Shaping a minibinder against a DUF4160 protein

A proline in a loop near the N terminus marked the binding site on the target, a DUF4160 domain-containing protein from Butyrivibrio proteoclasticus. Beside it ran a helix bearing tyrosines, a valine and several charged side chains. All structures and outcomes described here were computed, and none was measured.

Target sequence: MPSFPNLLGFKIFIWSNEGCPLEPAHIHVTDNIPSKNATKFWILSNGKVELASNGSHLSEKDLSRLKRALEDYTDVYVAKWEAYHNVKATFHDKMN

Starting minibinder, 77 residues: QNLANLSPKVMRSAIKMIVMMLNESPKVSKADKARGRRLQRRFKTASAREKARIFREVNAIAKRALGGTMLFLNDDD

Here is the predicted structure of the unmutated complex.
């Protein structure tokens, strides 16, 4: 399970997904123990992020701060995603 | 495999992340913090070959000073 430096005191990580097909690129965040149900953000093709689910029950204030902070590093997250899964990433905003 | 073929844009963002980690760690020497910041500044105007060299050097500082968990080249140390 790849992880990254904390942002705003939150753990940032890629969850290992056993199921197929592989989802579009995304990142998990939590203030607790990493899990598959942690708060999830889609990484969009433009480098922005979009909340997919809030399983860690983060406040709207924290979600807003995280969105802005994560967007500085989405290039890194996508590169690590592709290396970890050994595939080219697809993006939620390009799924029609 | 293309794990080592990071674009300059990805390298720049990764360097920014590593320099943040170095600056926030109380156990990292002032010299290593300053070198990280200097390498980040030089990266902007460096040639493609020098960009790759700077990226490797920043990762080497992180590995030595922090235990290096955020490396795209030899990510596992």
């Amino acid at each position: 399970m790849p992880s990254f430096p904390n942002l705003l005191g939150f753990k940032i990580f890629i969850w290992s997904n056993e199921g197929c097909p592989l989802e579009p690129a995304h990142i998990h965040v939590t203030d607790n123990i990493p899990s598959k149900n942690a708060t999830k953000f889609w990484i969009l093709s433009n480098g922005k992020v979009e909340l997919a689910s809030n399983g860690s029950h983060l406040s709207e204030k924290d979600l807003s701060r995280l969105k802005r902070a994560l967007e500085d590093y989405t290039d890194v997250y996508v590169a690590k995603w592709e290396a970890y899964h050994n595939v080219k990433a697809t993006f939620h905003d390009k799924m029609n | 495999q293309n794990l080592a073929n990071l674009s300059p844009k990805v390298m720049r963002s990764a360097i920014k992340m590593i320099v943040m980690m170095l600056n926030e760690s109380p156990k990292v020497s002032k010299a290593d913090k300053a070198r990280g910041r200097r390498l980040q500044r030089r990266f902007k105007t460096a040639s493609a070959r020098e960009k790759a060299r700077i990226f490797r050097e920043v990762n080497a500082i992180a590995k030595r000073a922090l235990g290096g968990t955020m490396l795209f080249l030899n990510d596992d140390d």

At the start, the binder's first helix supplied most of the interface. Its M17 lay against target P5, Y73, V76 and Y77, with M20 on target L7 and M21 on P5. Binder K9 and K16 formed salt bridges with target D75 and D72, respectively, and V10 rested on target D75 and A79. Farther along the binder, F72 in the fourth helix touched target V76, and the binder's own D75 paired with target K80. Each trial mutated the best binder so far, called the parent.

Were the binder to take on K16Y+M17V, the first trial predicted, the result would be a large loss of binding. The variant could not be placed reliably on the target. Tyrosine lacked the charge that had paired with target D72, and valine probably reached less of the hydrophobic patch, but the two effects were not separated.

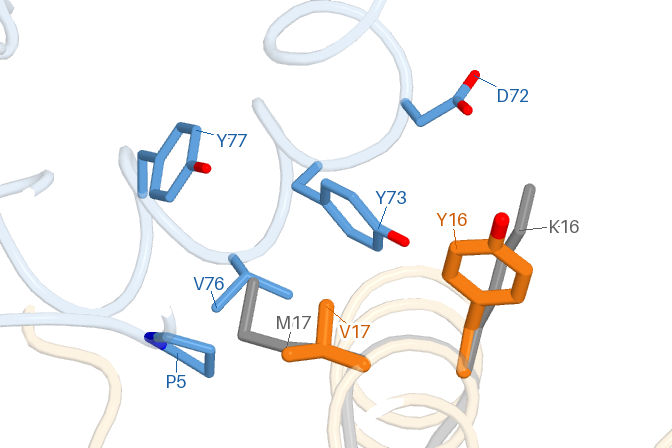
K16Y+M17V laid onto the parent's pose near target P5, D72, Y73, V76 and Y77, with old side chains gray, new ones orange and target residues blue. Throughout, dashed lines are the polar contacts of just the one model drawn; some don't hold up in repeat predictions, and the text doesn't count them.

Under Q1L+L3V+L6F+M70V, in trial 2, predicted binding was impaired. Binder F6, in the opening loop, settled against target A79, which leucine had only grazed, while the other new residues made no lasting contact. Both lysine salt bridges to the target aspartates disappeared, perhaps outweighing the added packing.

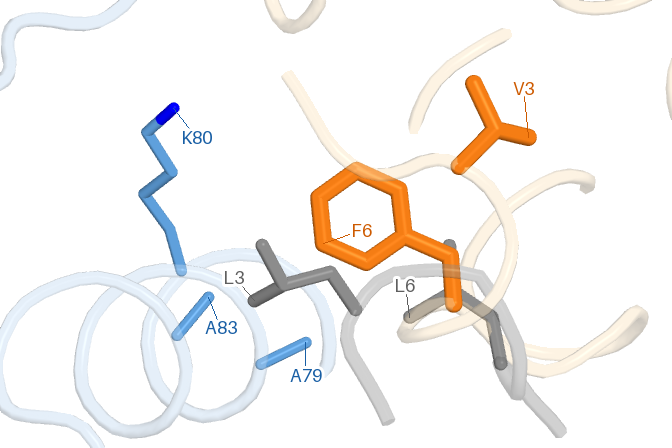
L6F and L3V near target A79, K80 and A83.

Modeling in trial 3 suggested that, upon L6F+D75V, the binder lost affinity. F6 again met target A79, but valine could not maintain the salt bridge to target K80. Binder K16 also lost its bridge to target D72, and the starting design remained the parent.

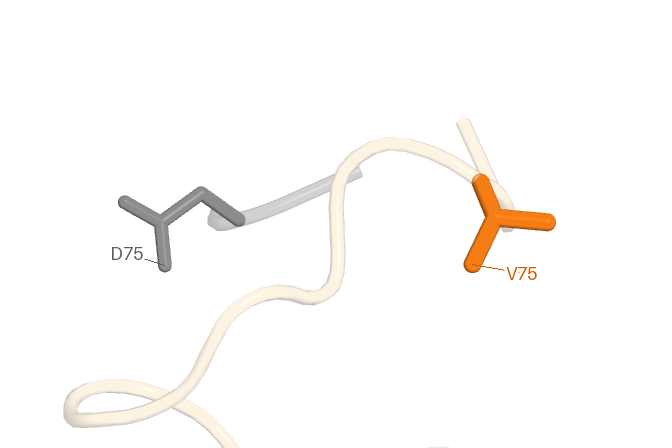
D75V, with the parent laid onto the variant's pose.

In trial 4, A62G+K63F+L71S+N74V pushed predicted binding upward, and the variant became the parent. Positions 62 and 63, in the third helix, stayed off the target. Position 71 gave up a glancing contact with target K80 as V74 acquired one, and binder S13 gained a hydrogen bond to the backbone of target D72. The benefit may have been indirect, and no single mutation could be credited.

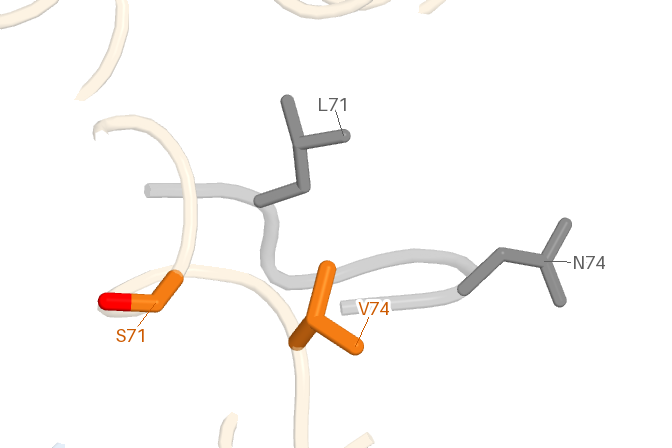
L71S and N74V, with the previous parent laid onto the variant's pose.

Calculations for trial 5 indicated that V10N+M20W+M21L+F72D strongly disfavored complex formation. No dependable arrangement emerged. All four original residues had packed against the target, F72 by now against F4, P5 and V76. Placing a carboxylate on that nonpolar surface was one plausible cause.

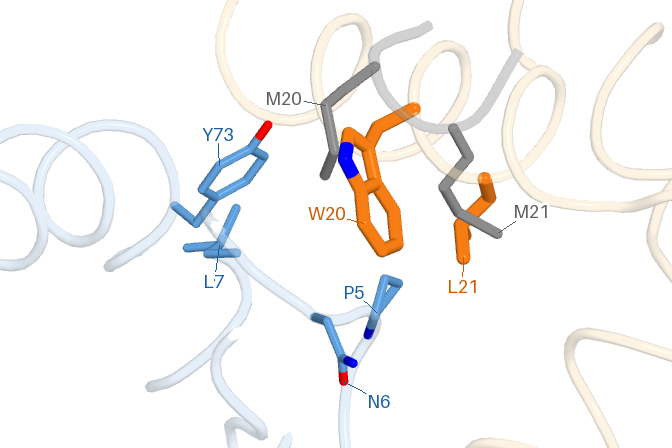
M20W and M21L near target P5, N6, L7 and Y73.

Trial 6 flagged K9M+M17L for a possible large loss of predicted affinity. The binder's position was again uncertain. Methionine could not form a salt bridge with target D75, and branched leucine may have fitted the central patch less well than flexible methionine.

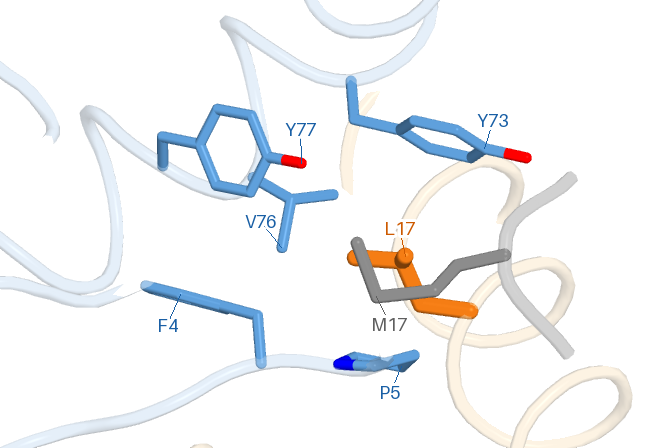
M17L among target F4, P5, Y73, V76 and Y77.

Were the binder to adopt N2L+K9R, as in trial 7, the expected result would be better binding. L2 made no persistent contact, while R9 preserved the packing and salt bridge with target D75, and binder D76 gained a bridge to target K80. Arginine's broad guanidinium group suits a carboxylate, although its contribution was not isolated. Both mutations were carried forward.

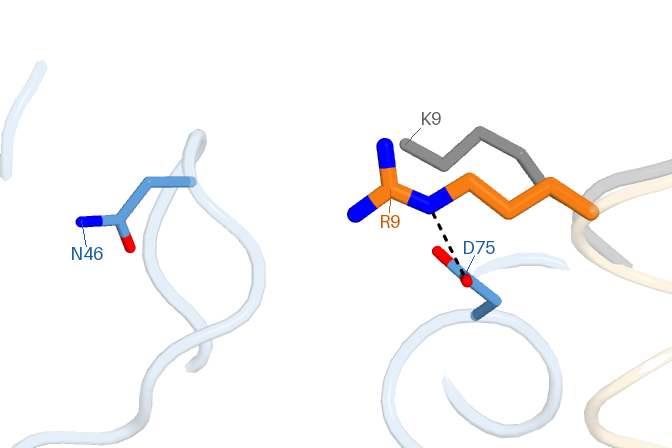
K9R near target N46 and D75.

Under F72Y alone, in trial 8, computed binding was severely impaired. The ring still met target F4 and P5 but left V76, and binder L3 and D76 lost their contacts with target K80. A new backbone hydrogen bond to K80 and packing of binder V10 on target A79 did not compensate. The added hydroxyl was probably hard to accommodate on this nonpolar surface.

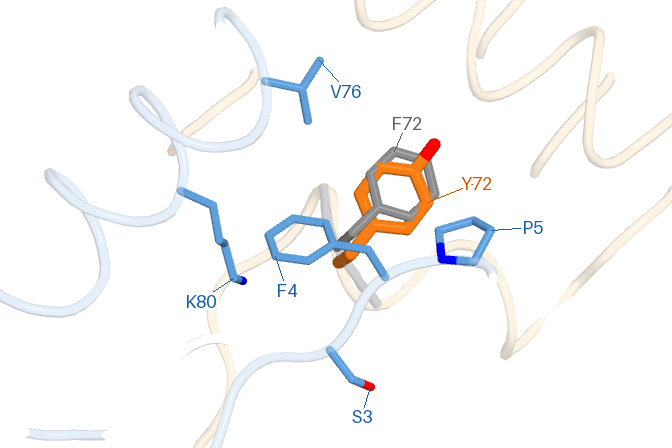
F72Y beside target S3, F4, P5, V76 and K80.

Modeling in trial 9 suggested that, upon R9N+M17L, the binder lost much of its affinity. Short, neutral asparagine only brushed target D75, and the salt bridge was gone. L17 retained target P5 and Y73 but no longer reached V76 or Y77, so both a charge pair and central packing had suffered.

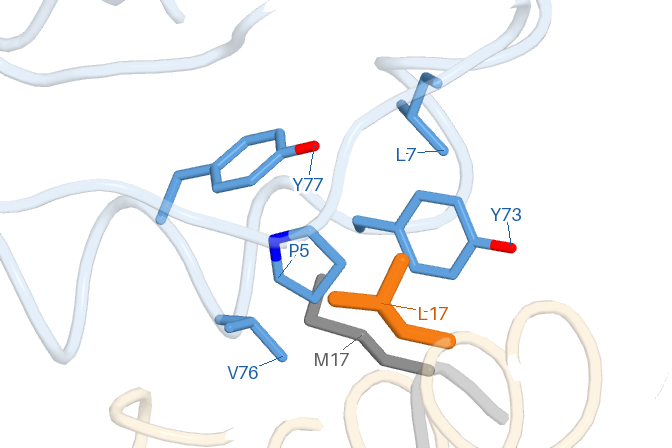
M17L among target P5, L7, Y73, V76 and Y77.

In trial 10, F72Y+V74A pushed predicted binding downward. Tyrosine again lost touch with target V76, and A74 lacked the backbone hydrogen bond to target K80 that V74 made in this parent. The contacts did not clearly explain why the penalty was milder than for F72Y alone.

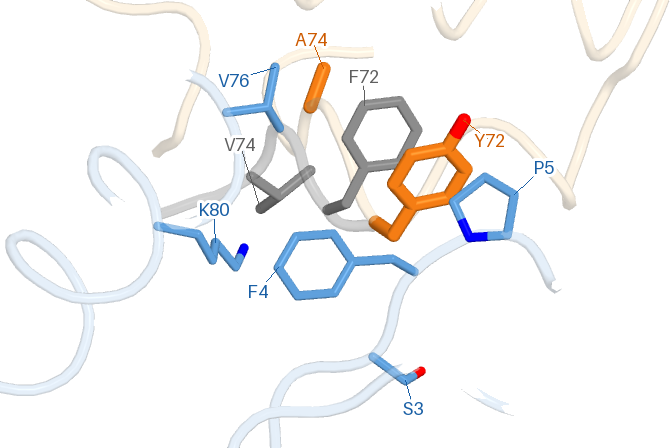
F72Y+V74A near target S3, F4, P5, V76 and K80.

Calculations for trial 11 indicated that T69E favored complex formation, and it was retained in the parent. Neither residue at this fourth-helix position steadily touched the target, so the contacts offered no explanation. Glutamate generally suits a helix better than threonine and might have steadied the segment carrying binder F72.

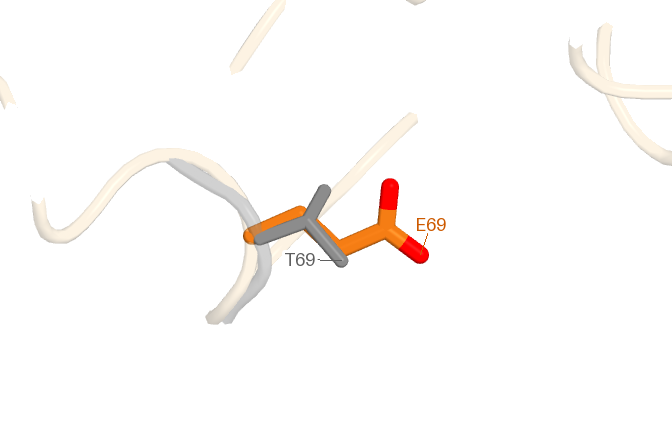
T69E in the binder.

Trial 12 flagged L2N+G62A+F63R+S71L for a possible steep drop in computed affinity. Of the replaced residues, only S71 had engaged the target, through a backbone hydrogen bond to K80 that L71 lacked. Despite some new contacts elsewhere, binder L3 left target A79 and K80, and F72 left target P5, suggesting a shift in how the binder sat.

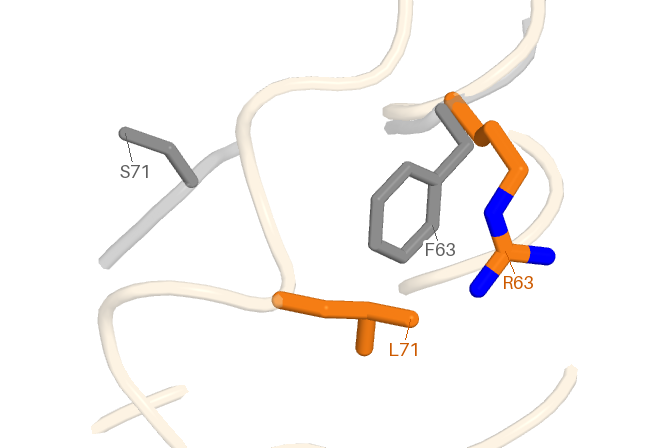
S71L and F63R, with the parent laid onto the variant's pose.

Were the binder to take on M17D+D75E, trial 13 predicted, binding would fall sharply. No convincing complex was obtained. Binder D75 no longer held a stable contact in the parent, so the likelier cause was M17D, which introduced a short, charged side chain at the hydrophobic center.

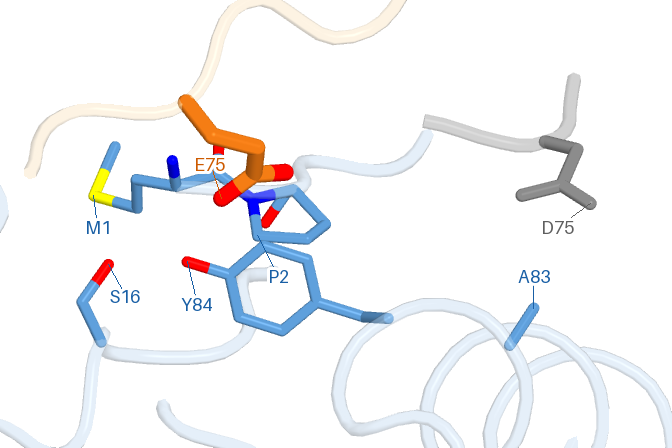
D75E laid onto the parent's pose, near target M1, P2, S16, A83 and Y84.

Under S25D+G62A+S71L+V74N, in trial 14, modeled binding was greatly impaired. Positions 25 and 62 remained out of contact, while 71 and 74 both lost their backbone hydrogen bonds to target K80. Packing by binder L3 and R9 also disappeared. Side chains can influence such bonds indirectly, by altering the local conformation.

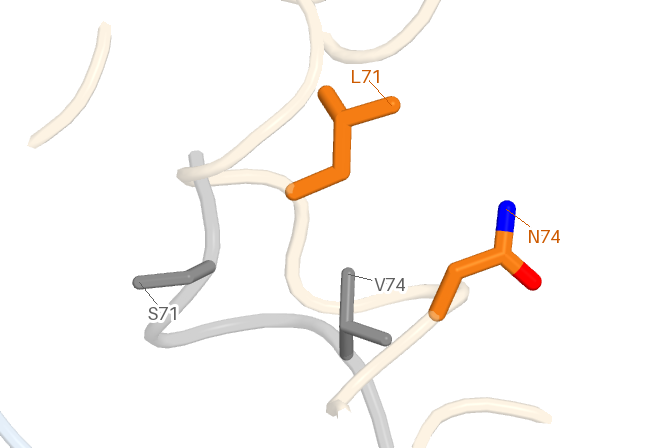
S71L and V74N, with the parent laid onto the variant's pose.

Modeling in trial 15 suggested that, upon S71L+V74N alone, the binder again lost considerable affinity. This time L71 kept the hydrogen bond to target K80 and even packed against target F4 and V76. However, N74 lost its bond to K80, binder L3 left target A79 and K80, and K16 stopped packing against target D72. Extra local contact apparently could not offset these losses.

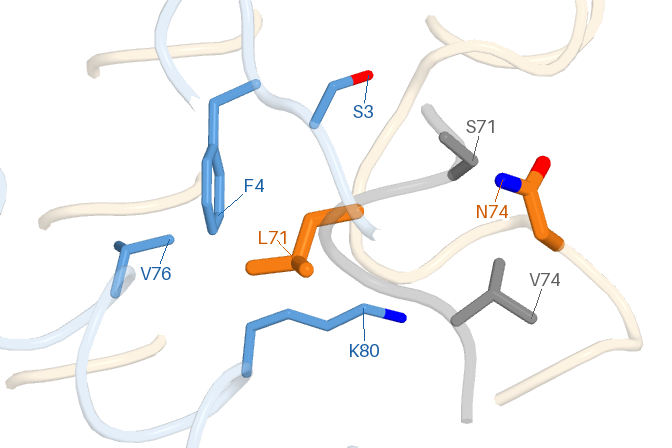
S71L+V74N near target S3, F4, V76 and K80.

In trial 16, M11Q+M17Y pushed predicted binding upward, and both mutations were kept. Position 11 stayed off the target. Y17 preserved all of methionine's contacts, extended to target F4 and L7, and formed hydrogen bonds with target Y77 and the backbone of P5. Binder S13 also regained its bond to target D72. Although not tested alone, tyrosine probably supplied the gain, its ring filling the patch while its hydroxyl found polar partners.

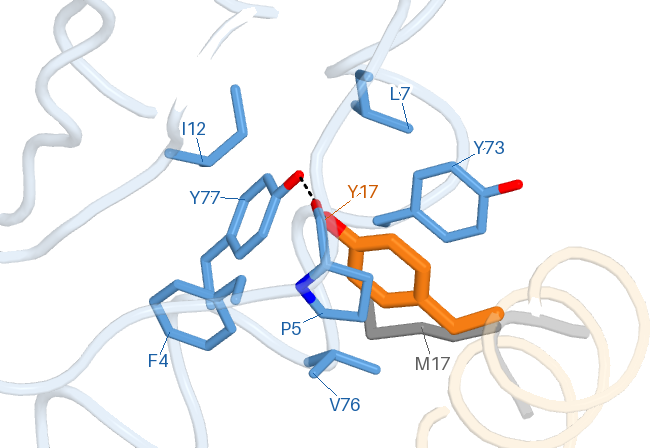
M17Y among target F4, P5, L7, I12, Y73, V76 and Y77.

This variant was the best overall, with a confidently modeled interface and far better predicted binding than the start. It carried N2L+K9R+M11Q+M17Y+A62G+K63F+T69E+L71S+N74V.

Final sequence: QLLANLSPRVQRSAIKYIVMMLNESPKVSKADKARGRRLQRRFKTASAREKARIFREVNAIGFRALGGEMSFLVDDD

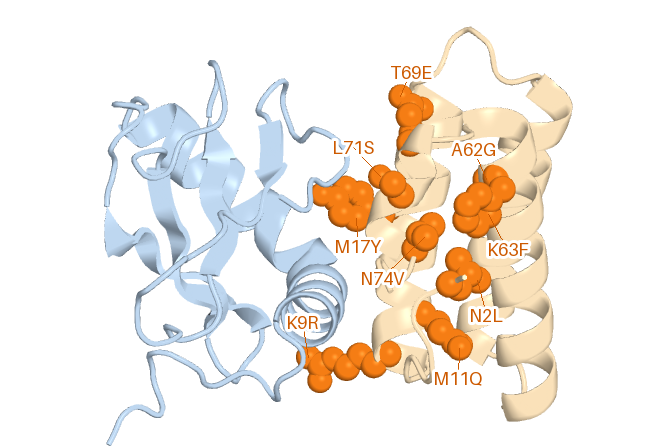
The final complex, with the target pale blue, the binder pale orange and side chains that differ from the start as orange spheres.

For this target, the predictions favored a hydrophobic center bordered by complementary charges. Binder position 17 did best with tyrosine, a large residue able both to pack and to hydrogen-bond, supported by M20, M21 and a phenylalanine at 72. At the border, the favored design placed positive R9 and K16 opposite target D75 and D72. It surrounded target K80 with packing from L3, backbone hydrogen bonds from S71 and V74, and a salt bridge from D76. The predictions argued against tyrosine at binder position 72 and against restoring L71 and N74 together. They also disfavored variants with valine, leucine or aspartate at 17, phenylalanine at 6, or a neutral residue at 9 or 16, although each of these was tried only alongside other mutations.